A glutamine in a loop just beyond an alanine-rich helix marked the center of this site on a Halobacterial output domain-containing protein from Natrialbaceae. The binder was an antibody Fv. All structures were generated by a model and all binding effects predicted from them, with nothing measured.

Target: MESVEFVDDDGVYRAEYDSSQDQPSLAIVAVIAAADQSALSELPPLYSAIDTDALNELFSTTATEGQRKGRLSFPYEGFEVTVSSEGVIEAKPTENA

Starting Fv: VH: QVQLQQSGPELVRPGASVKMSCKASGYNFLDDQMHWVKQRPGQALEWIGMILPYFSVTTLNQKFRGKATLNVDKSSNTAYMQLSSLTSEDSAVYYCARFSGYIDYWGQGTTLTVSS VL: DIQMTQSPASLSASVGETVTITCRASENVGKKLTWYQQKQGKSPQLLVYNADNLGEGVPSRFSGSGSGTQFSLKINSLQPEDFGGYFCQHRYRLPWTFGGGTKLEVK

Folding the sequences together gives this model.
Amino acid sequence: MESVEFVDDDGVYRAEYDSSQDQPSLAIVAVIAAADQSALSELPPLYSAIDTDALNELFSTTATEGQRKGRLSFPYEGFEVTVSSEGVIEAKPTENA
Amino acid sequence: QVQLQQSGPELVRPGASVKMSCKASGYNFLDDQMHWVKQRPGQALEWIGMILPYFSVTTLNQKFRGKATLNVDKSSNTAYMQLSSLTSEDSAVYYCARFSGYIDYWGQGTTLTVSS
Amino acid sequence: DIQMTQSPASLSASVGETVTITCRASENVGKKLTWYQQKQGKSPQLLVYNADNLGEGVPSRFSGSGSGTQFSLKINSLQPEDFGGYFCQHRYRLPWTFGGGTKLEVK
């Protein structure tokens, strides 16, 4: 994962990450740190918002076999975070940021 | 004490590339975003983009996609910006700035002059 | 992109006067607005963050106010060192954009 982009048409921050190289949990933190515009040290740990072990297991490349769930959404730090099996992370700002 | 020390002025020809640096001290370089801003006389400041050094993750203003490339050297606490395919429109003062919830410290600026 | 419209573009005032500079955002940016001072030939310096919080070491004669789309920077009892440039900037979402600036000149 190298860049985070704000997509005007969808109103979201979007990034792609290589799920064979990076864990989804770390990629989510990187996206939120870039989008939230807060100091990295001020972000609460991701595990306070979602089970990070389950998240990483669900979206790892070895876990995409069969009929795995292709998309997961949860709130974190004023965003609705969406992770897809294609290795896309989206963060949509919520009204109460 | 937070300090951002930028590299010296550059005089280059059109079509060349330039790489400028911003050396940080006095804070945890890895944790805070480093932003880059362009200032031309008589114009509003333009946000170029940012890099978060811990992840080496970047966000660029769409206007600077293909023009600016941001990198860091974590071992020397230094951020870099490369500008490519230079034209006279790239002549400006370029600042690095630290973000830790808001921008609180700016480098002294690097003046780039692109002259034929 | 969120457009930031700053007014006035220039302002003449005397030492001791009180001046107000305004900034308007094309969209609601909440309180995620920053004011900077930039003296000629120098880098910008933080004055106000989050619309109404003074930066460290900034004199209390400076104050910021507003939220949403309309913001003001007020300078009470101008001092000689206050003449120079002033800019607003939002951080509500990327890309960040700046106001066009106000040049504050001595009358």
């Amino acid at each position: 994962m190298e860049s985070v982009e704000f997509v005007d048409d969808d109103g979201v921050y979007r990034a792609e990450y290589d799920s064979s190289q990076d864990q989804p949990s770390l990629a989510i933190v990187a996206v939120i740190a870039a989008a939230d515009q807060s100091a990295l040290s001020e972000l609460p740990p991701l595990y306070s918002a979602i089970d990070t072990d389950a998240l990483n297991e669900l979206f790892s490349t070895t876990a995409t076999e069969g009929q795995r769930k292709g998309r997961l959404s949860f709130p974190y730090e004023g965003f609705e975070v969406t992770v897809s099996s294609e290795g896309v992370i989206e963060a949509k700002p919520t009204e109460n940021a | 004490q937070v300090q951002l020390q930028q590299s010296g002025p550059e005089l280059v020809r059109p079509g060349a590339s330039v790489k400028m640096s911003c050396k940080a001290s006095g804070y945890n370089f890895l944790d805070d975003q480093m932003h880059w801003v362009k200032q031309r006389p008589g114009q509003a400041l333009e946000w170029i983009g940012m890099i978060l050094p811990y992840f080496s993750v970047t966000t660029l203003n769409q206007k600077f996609r293909g023009k600016a490339t941001l990198n860091v050297d974590k071992s020397s606490n230094t951020a870099y910006m490369q500008l490519s395919s230079l034209t006279s429109e790239d002549s400006a003062v370029y600042y690095c700035a630290r973000f830790s919830g808001y921008i609180d410290y700016w480098g002294q600026g690097t003046t780039l002059t692109v002259s034929s | 992109d969120i457009q930031m419209t700053q007014s006035p573009a220039s302002l003449s005032a005397s030492v001791g006067e009180t001046v107000t500079i305004t900034c308007r955002a094309s969209e609601n940016v909440g309180k995620k607005l920053t004011w900077y001072q930039q003296k000629q030939g120098k880098s910008p310096q933080l004055l106000v963050y989050n619309a109404d919080n003074l930066g460290e070491g900034v004199p209390s004669r400076f104050s910021g106010s507003g939220s949403g789309t309309q913001f003001s920077l007020k300078i009470n009892s101008l001092q000689p060192e206050d003449f120079g440039g002033y800019f607003c900037q939002h951080r509500y979402r990327l890309p960040w954009t700046f106001g066009g600036g106000t040049k504050l000149e001595v009358k």

Numbering runs sequentially along each chain. Binder residues are labeled heavy or light, and unlabeled residues belong to the target.

That glutamine, Q37, initially lay against heavy F99 and light W96. Heavy CDR-H2 covered the helix from V29 to A34 and the nearby L40, and paired backbones with E2 and V4. Light CDR-L3 reached Y13. Each variant was built on and compared with the best design so far, called the working design.

If I had to sum up the prediction for heavy F99Y + light R93G, it would be "much worse." Heavy F99 had rested against Q37 and S38, while light R93 only grazed Y13 and Q37. The variant could not be placed reliably on the target. An added hydroxyl or a more flexible CDR-L3 might have been responsible.

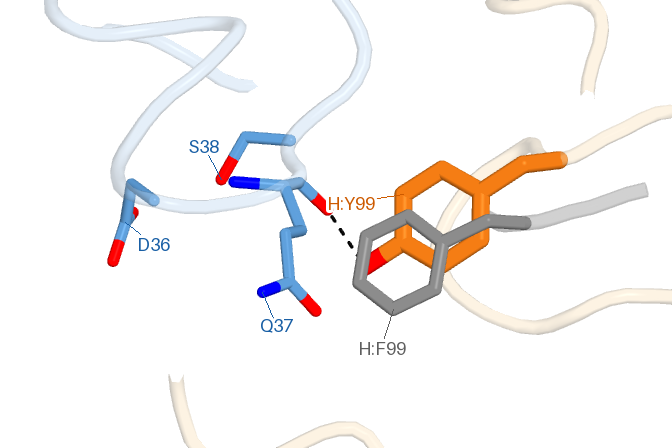
Heavy F99Y near D36, Q37 and S38, with the old side chain gray, the new one orange and target residues blue. These views use one predicted model apiece and draw its polar contacts as dashes; the discussion ignores those that don't recur across predictions.

Predicted affinity after heavy L52P + light R91K + light L94Y: sharply reduced. Heavy L52 had covered A33, light L94 had leaned on Y13, and light R91 had brushed Q37. No convincing complex emerged. Proline restricts the backbone and may have distorted CDR-H2, although either light substitution could have contributed.

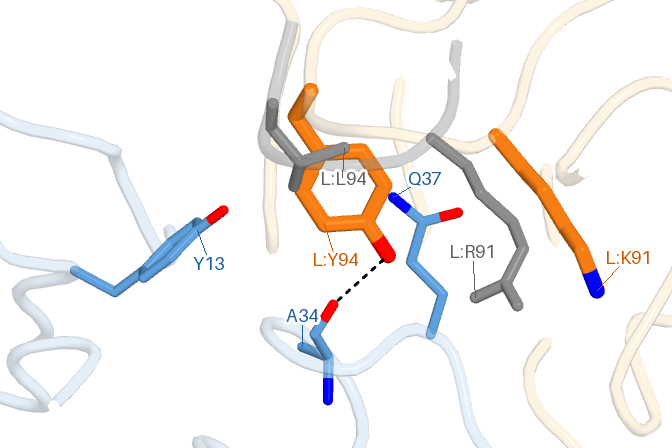
Light L94Y and light R91K beside Y13, A34 and Q37.

When light L94R + light W96R was introduced into the working design, predicted binding declined steeply. The leucine had touched Y13, and the tryptophan had both packed against Q37 and hydrogen-bonded to it. The model found no dependable arrangement, perhaps because the arginines crowded positive charge into a loop that already held light R91 and light R93.

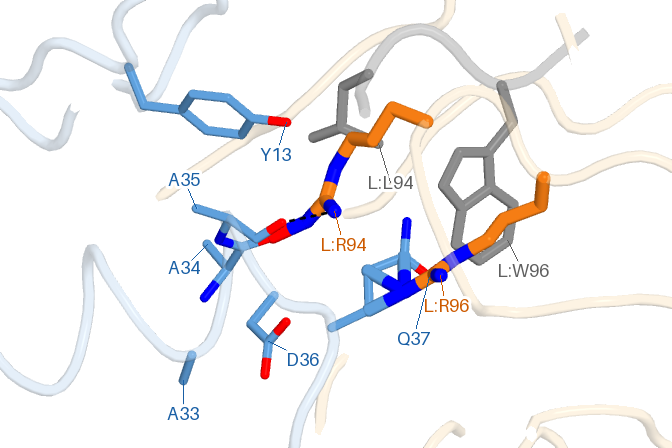
Light L94R and light W96R with Y13 and the stretch from A33 to Q37.

With heavy F55K + light L94V, the modelled complex was far weaker. Heavy F55 had spread its ring over V29, A30 and L40, and light L94 had reached Y13. The new binding geometry was uncertain, but a charged lysine was plausibly a poor cover for that nonpolar patch, and valine offered less reach than leucine.

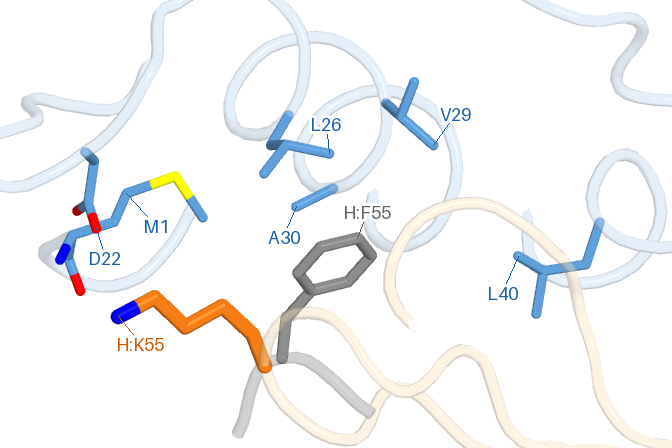
Heavy F55K near L26, V29, A30 and L40.

In brief, heavy Q33I + heavy G101Y was predicted to be far worse. Heavy Q33 in CDR-H1 had hydrogen-bonded to the A33 backbone, and heavy G101 in CDR-H3 had skimmed Q37 and A39. The variant had no trustworthy placement. A branched side chain and a large ring may together have crowded the target's loop.

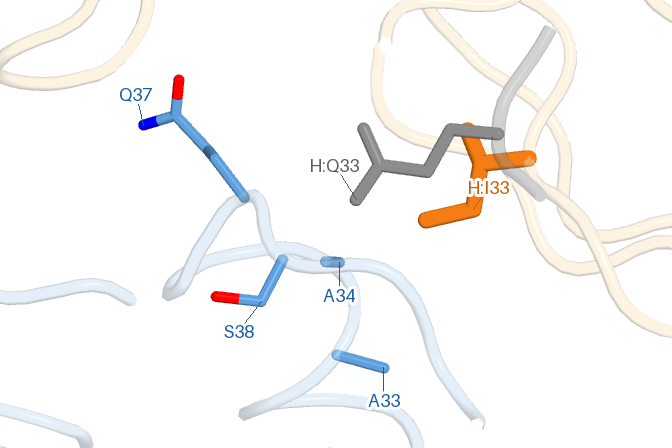
Heavy Q33I, laid onto the earlier design's pose, near A33, A34, Q37 and S38.

Computed affinity after heavy S56P + heavy V57A: greatly reduced. Heavy S56 had scarcely met E2, but heavy V57 had nestled against M1 and S3. The model could not settle on a complex. Proline's rigidity and alanine's smaller surface may have disturbed the neighboring backbone pairing of heavy T58 with E2 and V4.

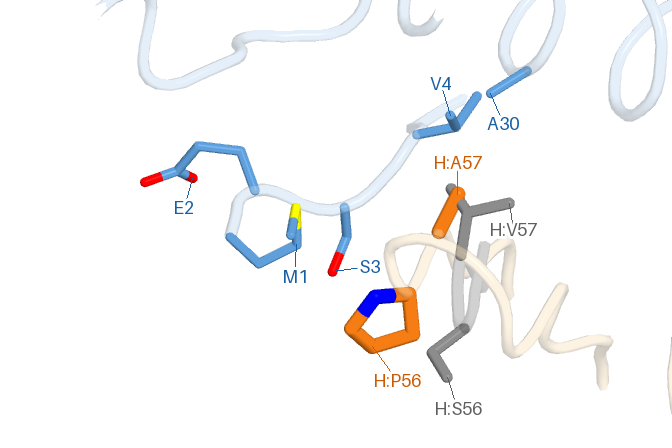
Heavy V57A and heavy S56P beside target residues M1 to V4.

When heavy P53V + light L94K + light W96P entered the working design, predicted binding improved. Heavy position 53 had no stable target contact before or after. Light K94 packed against F6, where the leucine had met Y13, and its backbone hydrogen-bonded to Q37. Light P96 still touched Q37 but lacked the tryptophan's hydrogen bond.

Nearby, light R91 gained a hydrogen bond to the Q37 backbone, while light R93 bonded through its backbone to Y13 and packed on G78. This suggested that CDR-L3 had settled into a better fit, though no single substitution could be credited. All three were carried forward.

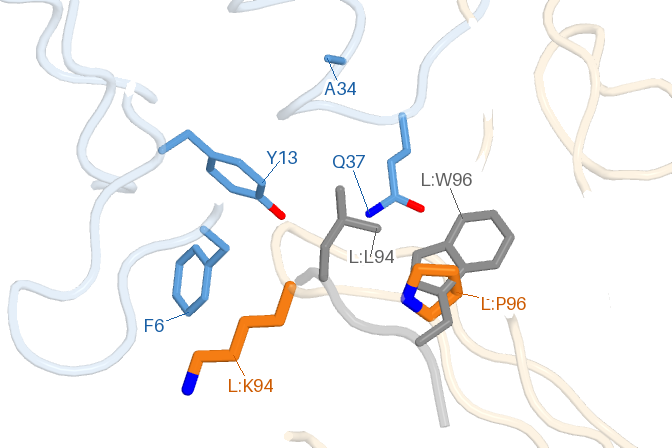
Light L94K and light W96P among F6, Y13, A34 and Q37.

Once heavy F99A + light Y92A was introduced, the predicted complex was much weaker. The rings had engaged Q37 and S38 on the heavy side and N96 on the light side, and neither alanine held a steady contact. Light R91 and light R93 also lost their recent gains. New packing on Q37 and a salt bridge from light K32 to D36 evidently did not compensate.

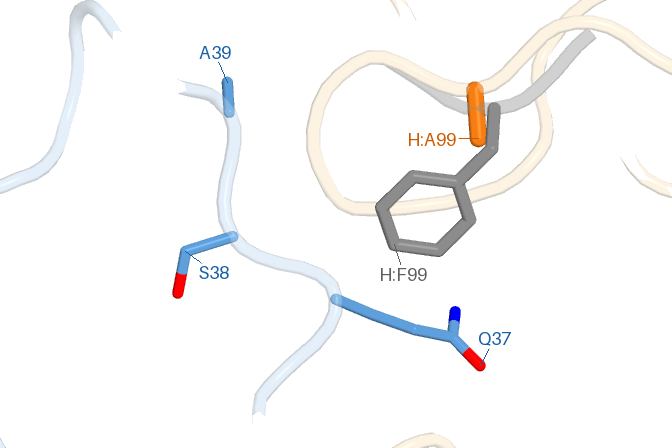
Heavy F99A beside Q37, S38 and A39.

My summary of the forecast for heavy Q33W + light R91T would be "much worse." Heavy Q33 now only grazed A33, Q37 and S38, while light R91 bonded to the Q37 backbone. No reliable structure resulted. Tryptophan may have been too large for that space, and threonine was probably too short to replace arginine's bond.

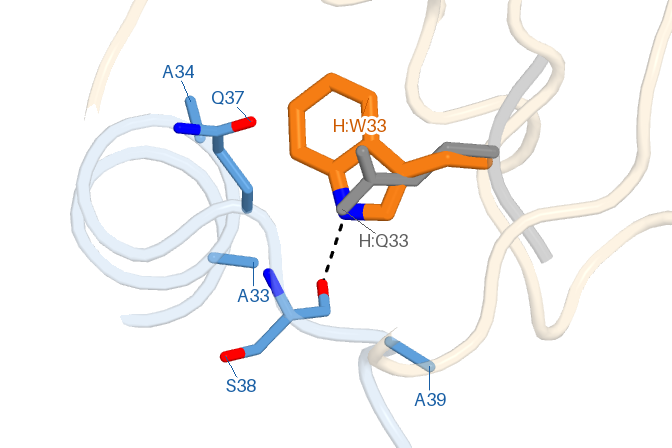
Heavy Q33W near A33, A34 and Q37 to A39.

Expected affinity after heavy V57I + heavy F99Y + heavy S100I: much lower. The binder shifted on the target. Heavy I57 met S3 and V4 instead of M1 and S3, heavy Y99 hydrogen-bonded to Q37 but left S38, and the faint contact at heavy position 100 moved from A39 to Q37. Light R91 and light R93 lost their bonds to Q37 and Y13. Light R93 and light K94 found other partners, but the rearrangement apparently cost more than it gained.

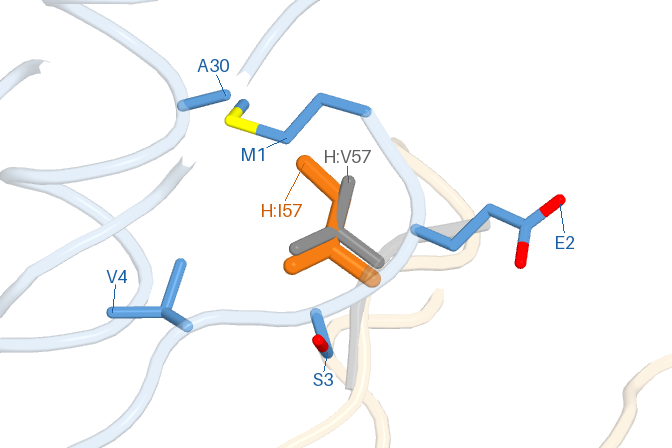
Heavy V57I with M1 to V4 and A30.

When heavy V57F + heavy S100D was added to the working design, modelled binding fell sharply. Heavy F57 left M1 and S3 for V4, A15, A30, V31 and A34, while heavy D100 remained peripheral near A39 and S41. Despite gains elsewhere, heavy T58 lost its backbone bond to E2, and light R93 lost Y13 and G78. Burying the larger ring may have pulled the binder out of alignment.

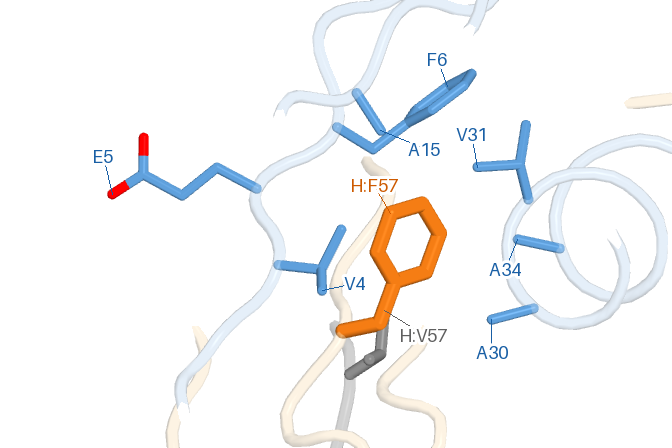
Heavy V57F among V4, A15, A30, V31 and A34.

With heavy L52N + light R91S in place, the complex was predicted to be far weaker. Heavy L52 had by now been covering A30, A33 and A34, and light R91 bonding to the Q37 backbone. The variant's position was unresolved. Alanine methyl groups offer asparagine no hydrogen-bond partner, a plausible penalty alongside serine's short reach.

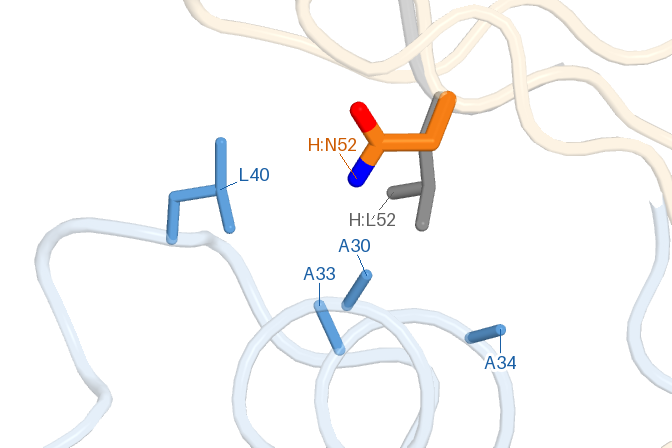
Heavy L52N, overlaid on the earlier design's pose, near A30, A33, A34 and L40.

In a word, the prediction for heavy S56L + heavy F99D was "worse." Heavy L56 only brushed M1 and E2, adding little to serine's faint contact. Heavy D99 grazed Q37, where phenylalanine had covered Q37 and S38. Light R91 gained packing on Q37, but light K94 lost its backbone bond there. A small charged group seemed a poor replacement for the ring.

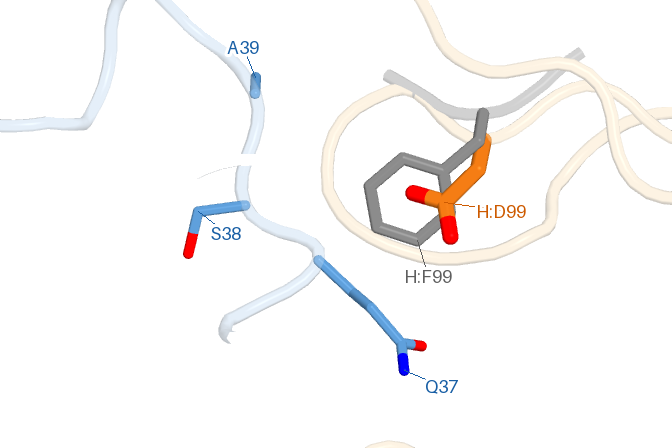
Heavy F99D next to Q37, S38 and A39.

Predicted affinity after heavy L52F + heavy F55N + heavy V57I: greatly reduced. The original side chains had covered, respectively, the helix alanines, A30 with L40, and M1 with S3. No credible complex was found. Enlarging two while making the third polar probably spoiled the fit of CDR-H2.

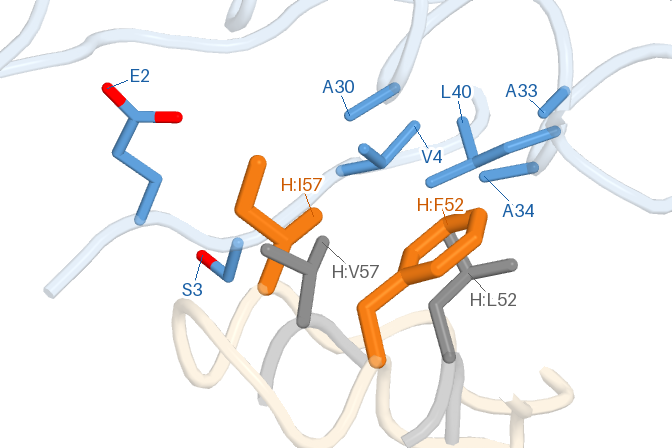
Heavy V57I and heavy L52F near S3, V4, A30, A33 and A34.

When heavy L52A + heavy T59S + light P95W was introduced, computed binding dropped steeply. Heavy L52 had lain on the helix, heavy T59 had packed on V4 and bonded to its backbone, and light P95 had touched F6. The model gave no firm placement. The heavy substitutions removed nonpolar surface, and tryptophan may have reshaped CDR-L3.

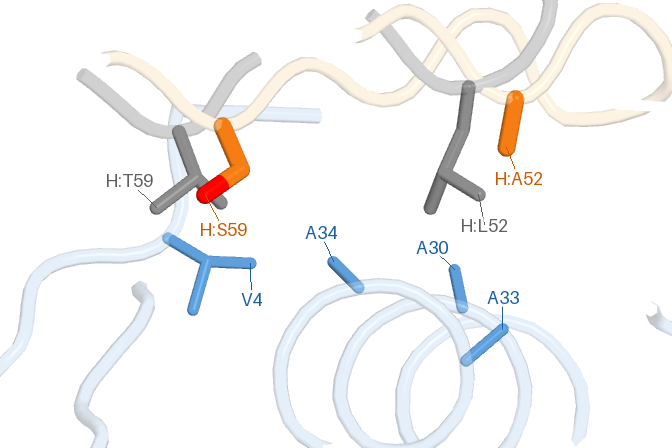
Heavy T59S and heavy L52A with V4, A30, A33 and A34.

With heavy Q33L + heavy L52I, the modelled complex was tighter. Heavy L33 grazed A33, Q37 and S38 just as glutamine had, and heavy I52 covered the same alanines as leucine. Light R91 actually lost its bond to Q37. The contacts did not explain the gain, though shedding a partly buried polar group might have helped. Both substitutions joined the working design.

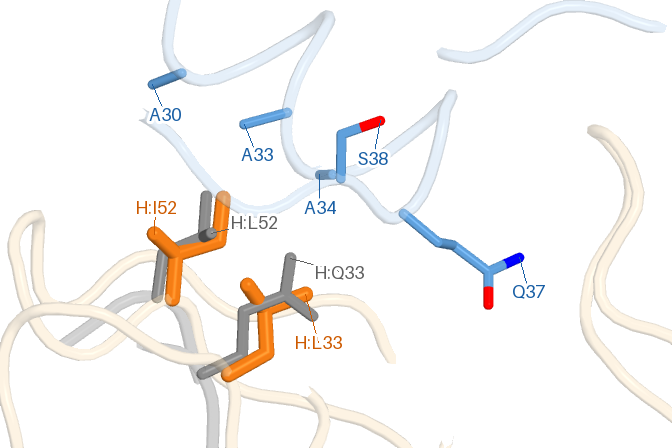
Heavy L52I and heavy Q33L beside A30, A33, A34, Q37 and S38.

If I had to give heavy I52V + light R93Y a one-word prediction, it would be "better." Heavy V52 kept A33 and A34 but released A30. Light Y93 gave up arginine's contacts with G78 and T94, retained packing on F79 and P93, and added packing on F6 and Y13. Its backbone bonded to Q37 as well as Y13. Framework residue heavy R65 lost its packing on E5. The ring's fit among aromatic neighbors was a plausible explanation, though it was not tested alone. Both substitutions were kept.

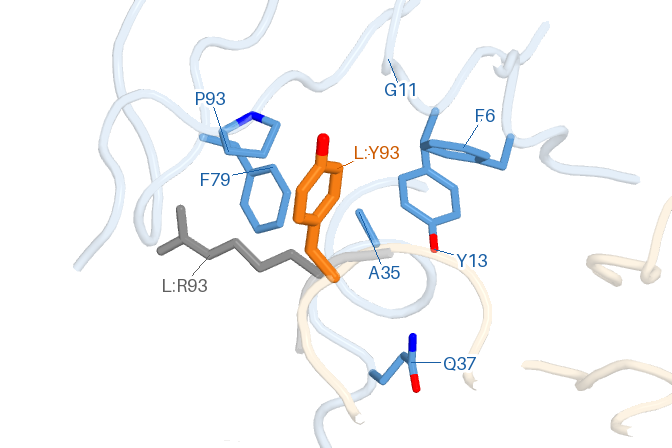
Light R93Y among F6, Y13, Q37, F79 and P93.

Expected affinity after heavy Y54D + light K94P + light P96A: reduced. Heavy D54 barely reached L40, which the tyrosine had covered. Light P94 met Y13 instead of F6, and light A96 lost proline's faint contact with Q37. Light Y92 gained a backbone bond to Q37, but heavy D32 left A39, and heavy V57 and heavy T59 stopped packing on V4. The thinner packing probably outweighed the new bond.

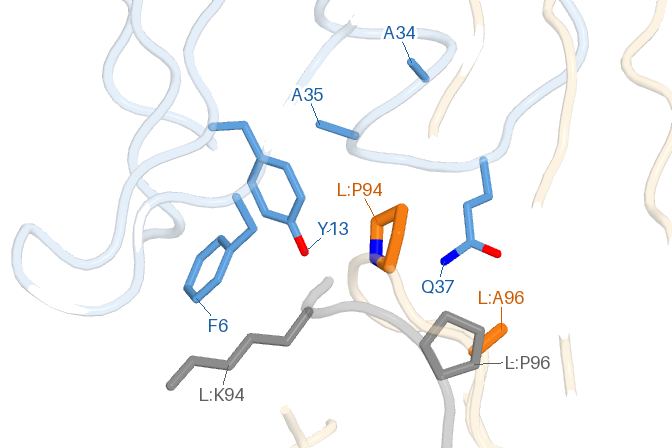
Light K94P and light P96A near F6, Y13, A34 and Q37.

The best design overall was therefore the variant made with heavy I52V + light R93Y. Relative to the start, it carried heavy Q33L + heavy L52V + heavy P53V + light R93Y + light L94K + light W96P. It was predicted to bind far better, with a confidently modelled interface.

Final Fv: VH: QVQLQQSGPELVRPGASVKMSCKASGYNFLDDLMHWVKQRPGQALEWIGMIVVYFSVTTLNQKFRGKATLNVDKSSNTAYMQLSSLTSEDSAVYYCARFSGYIDYWGQGTTLTVSS VL: DIQMTQSPASLSASVGETVTITCRASENVGKKLTWYQQKQGKSPQLLVYNADNLGEGVPSRFSGSGSGTQFSLKINSLQPEDFGGYFCQHRYYKPPTFGGGTKLEVK

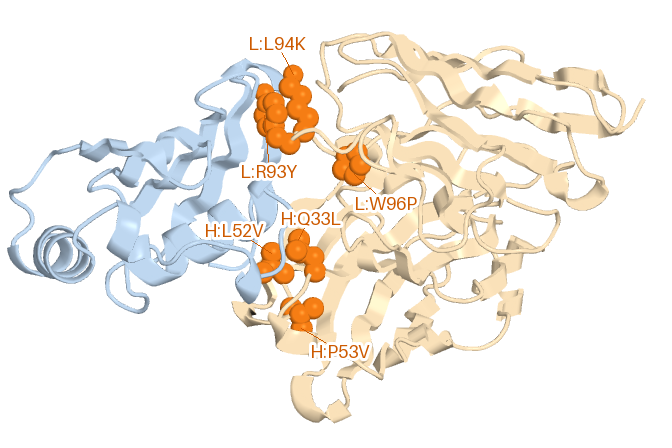
The whole final complex, with the target pale blue, the binder pale orange and side chains that differ from the start as orange spheres.

For this target, the predictions favored compact nonpolar side chains against the helix and aromatic rings on either side. That meant valine or isoleucine at heavy 52 over A33 and A34, with heavy M50 alongside and leucine at heavy 33 against Q37 and S38. Heavy Y54 and heavy F55 covered L40, the latter also reaching V29 and A30. Light Y93 sat among F6, Y13, F79 and P93, supported by light K94 and light P95 on F6, with proline at light 96.

Backbone hydrogen bonds appeared to set the alignment: heavy T58 with E2 and V4, heavy D31 with L40, and light Y93 with Y13 and Q37. Beside the first pairing, the predictions favored keeping heavy V57 and heavy T59. They disfavored variants that replaced heavy F99, put polar or charged groups at heavy 52, 54 or 55, added bulk at heavy 57, or brought proline into heavy 52 or 56. Because substitutions were always tested in combination, these preferences remained inferences about individual positions.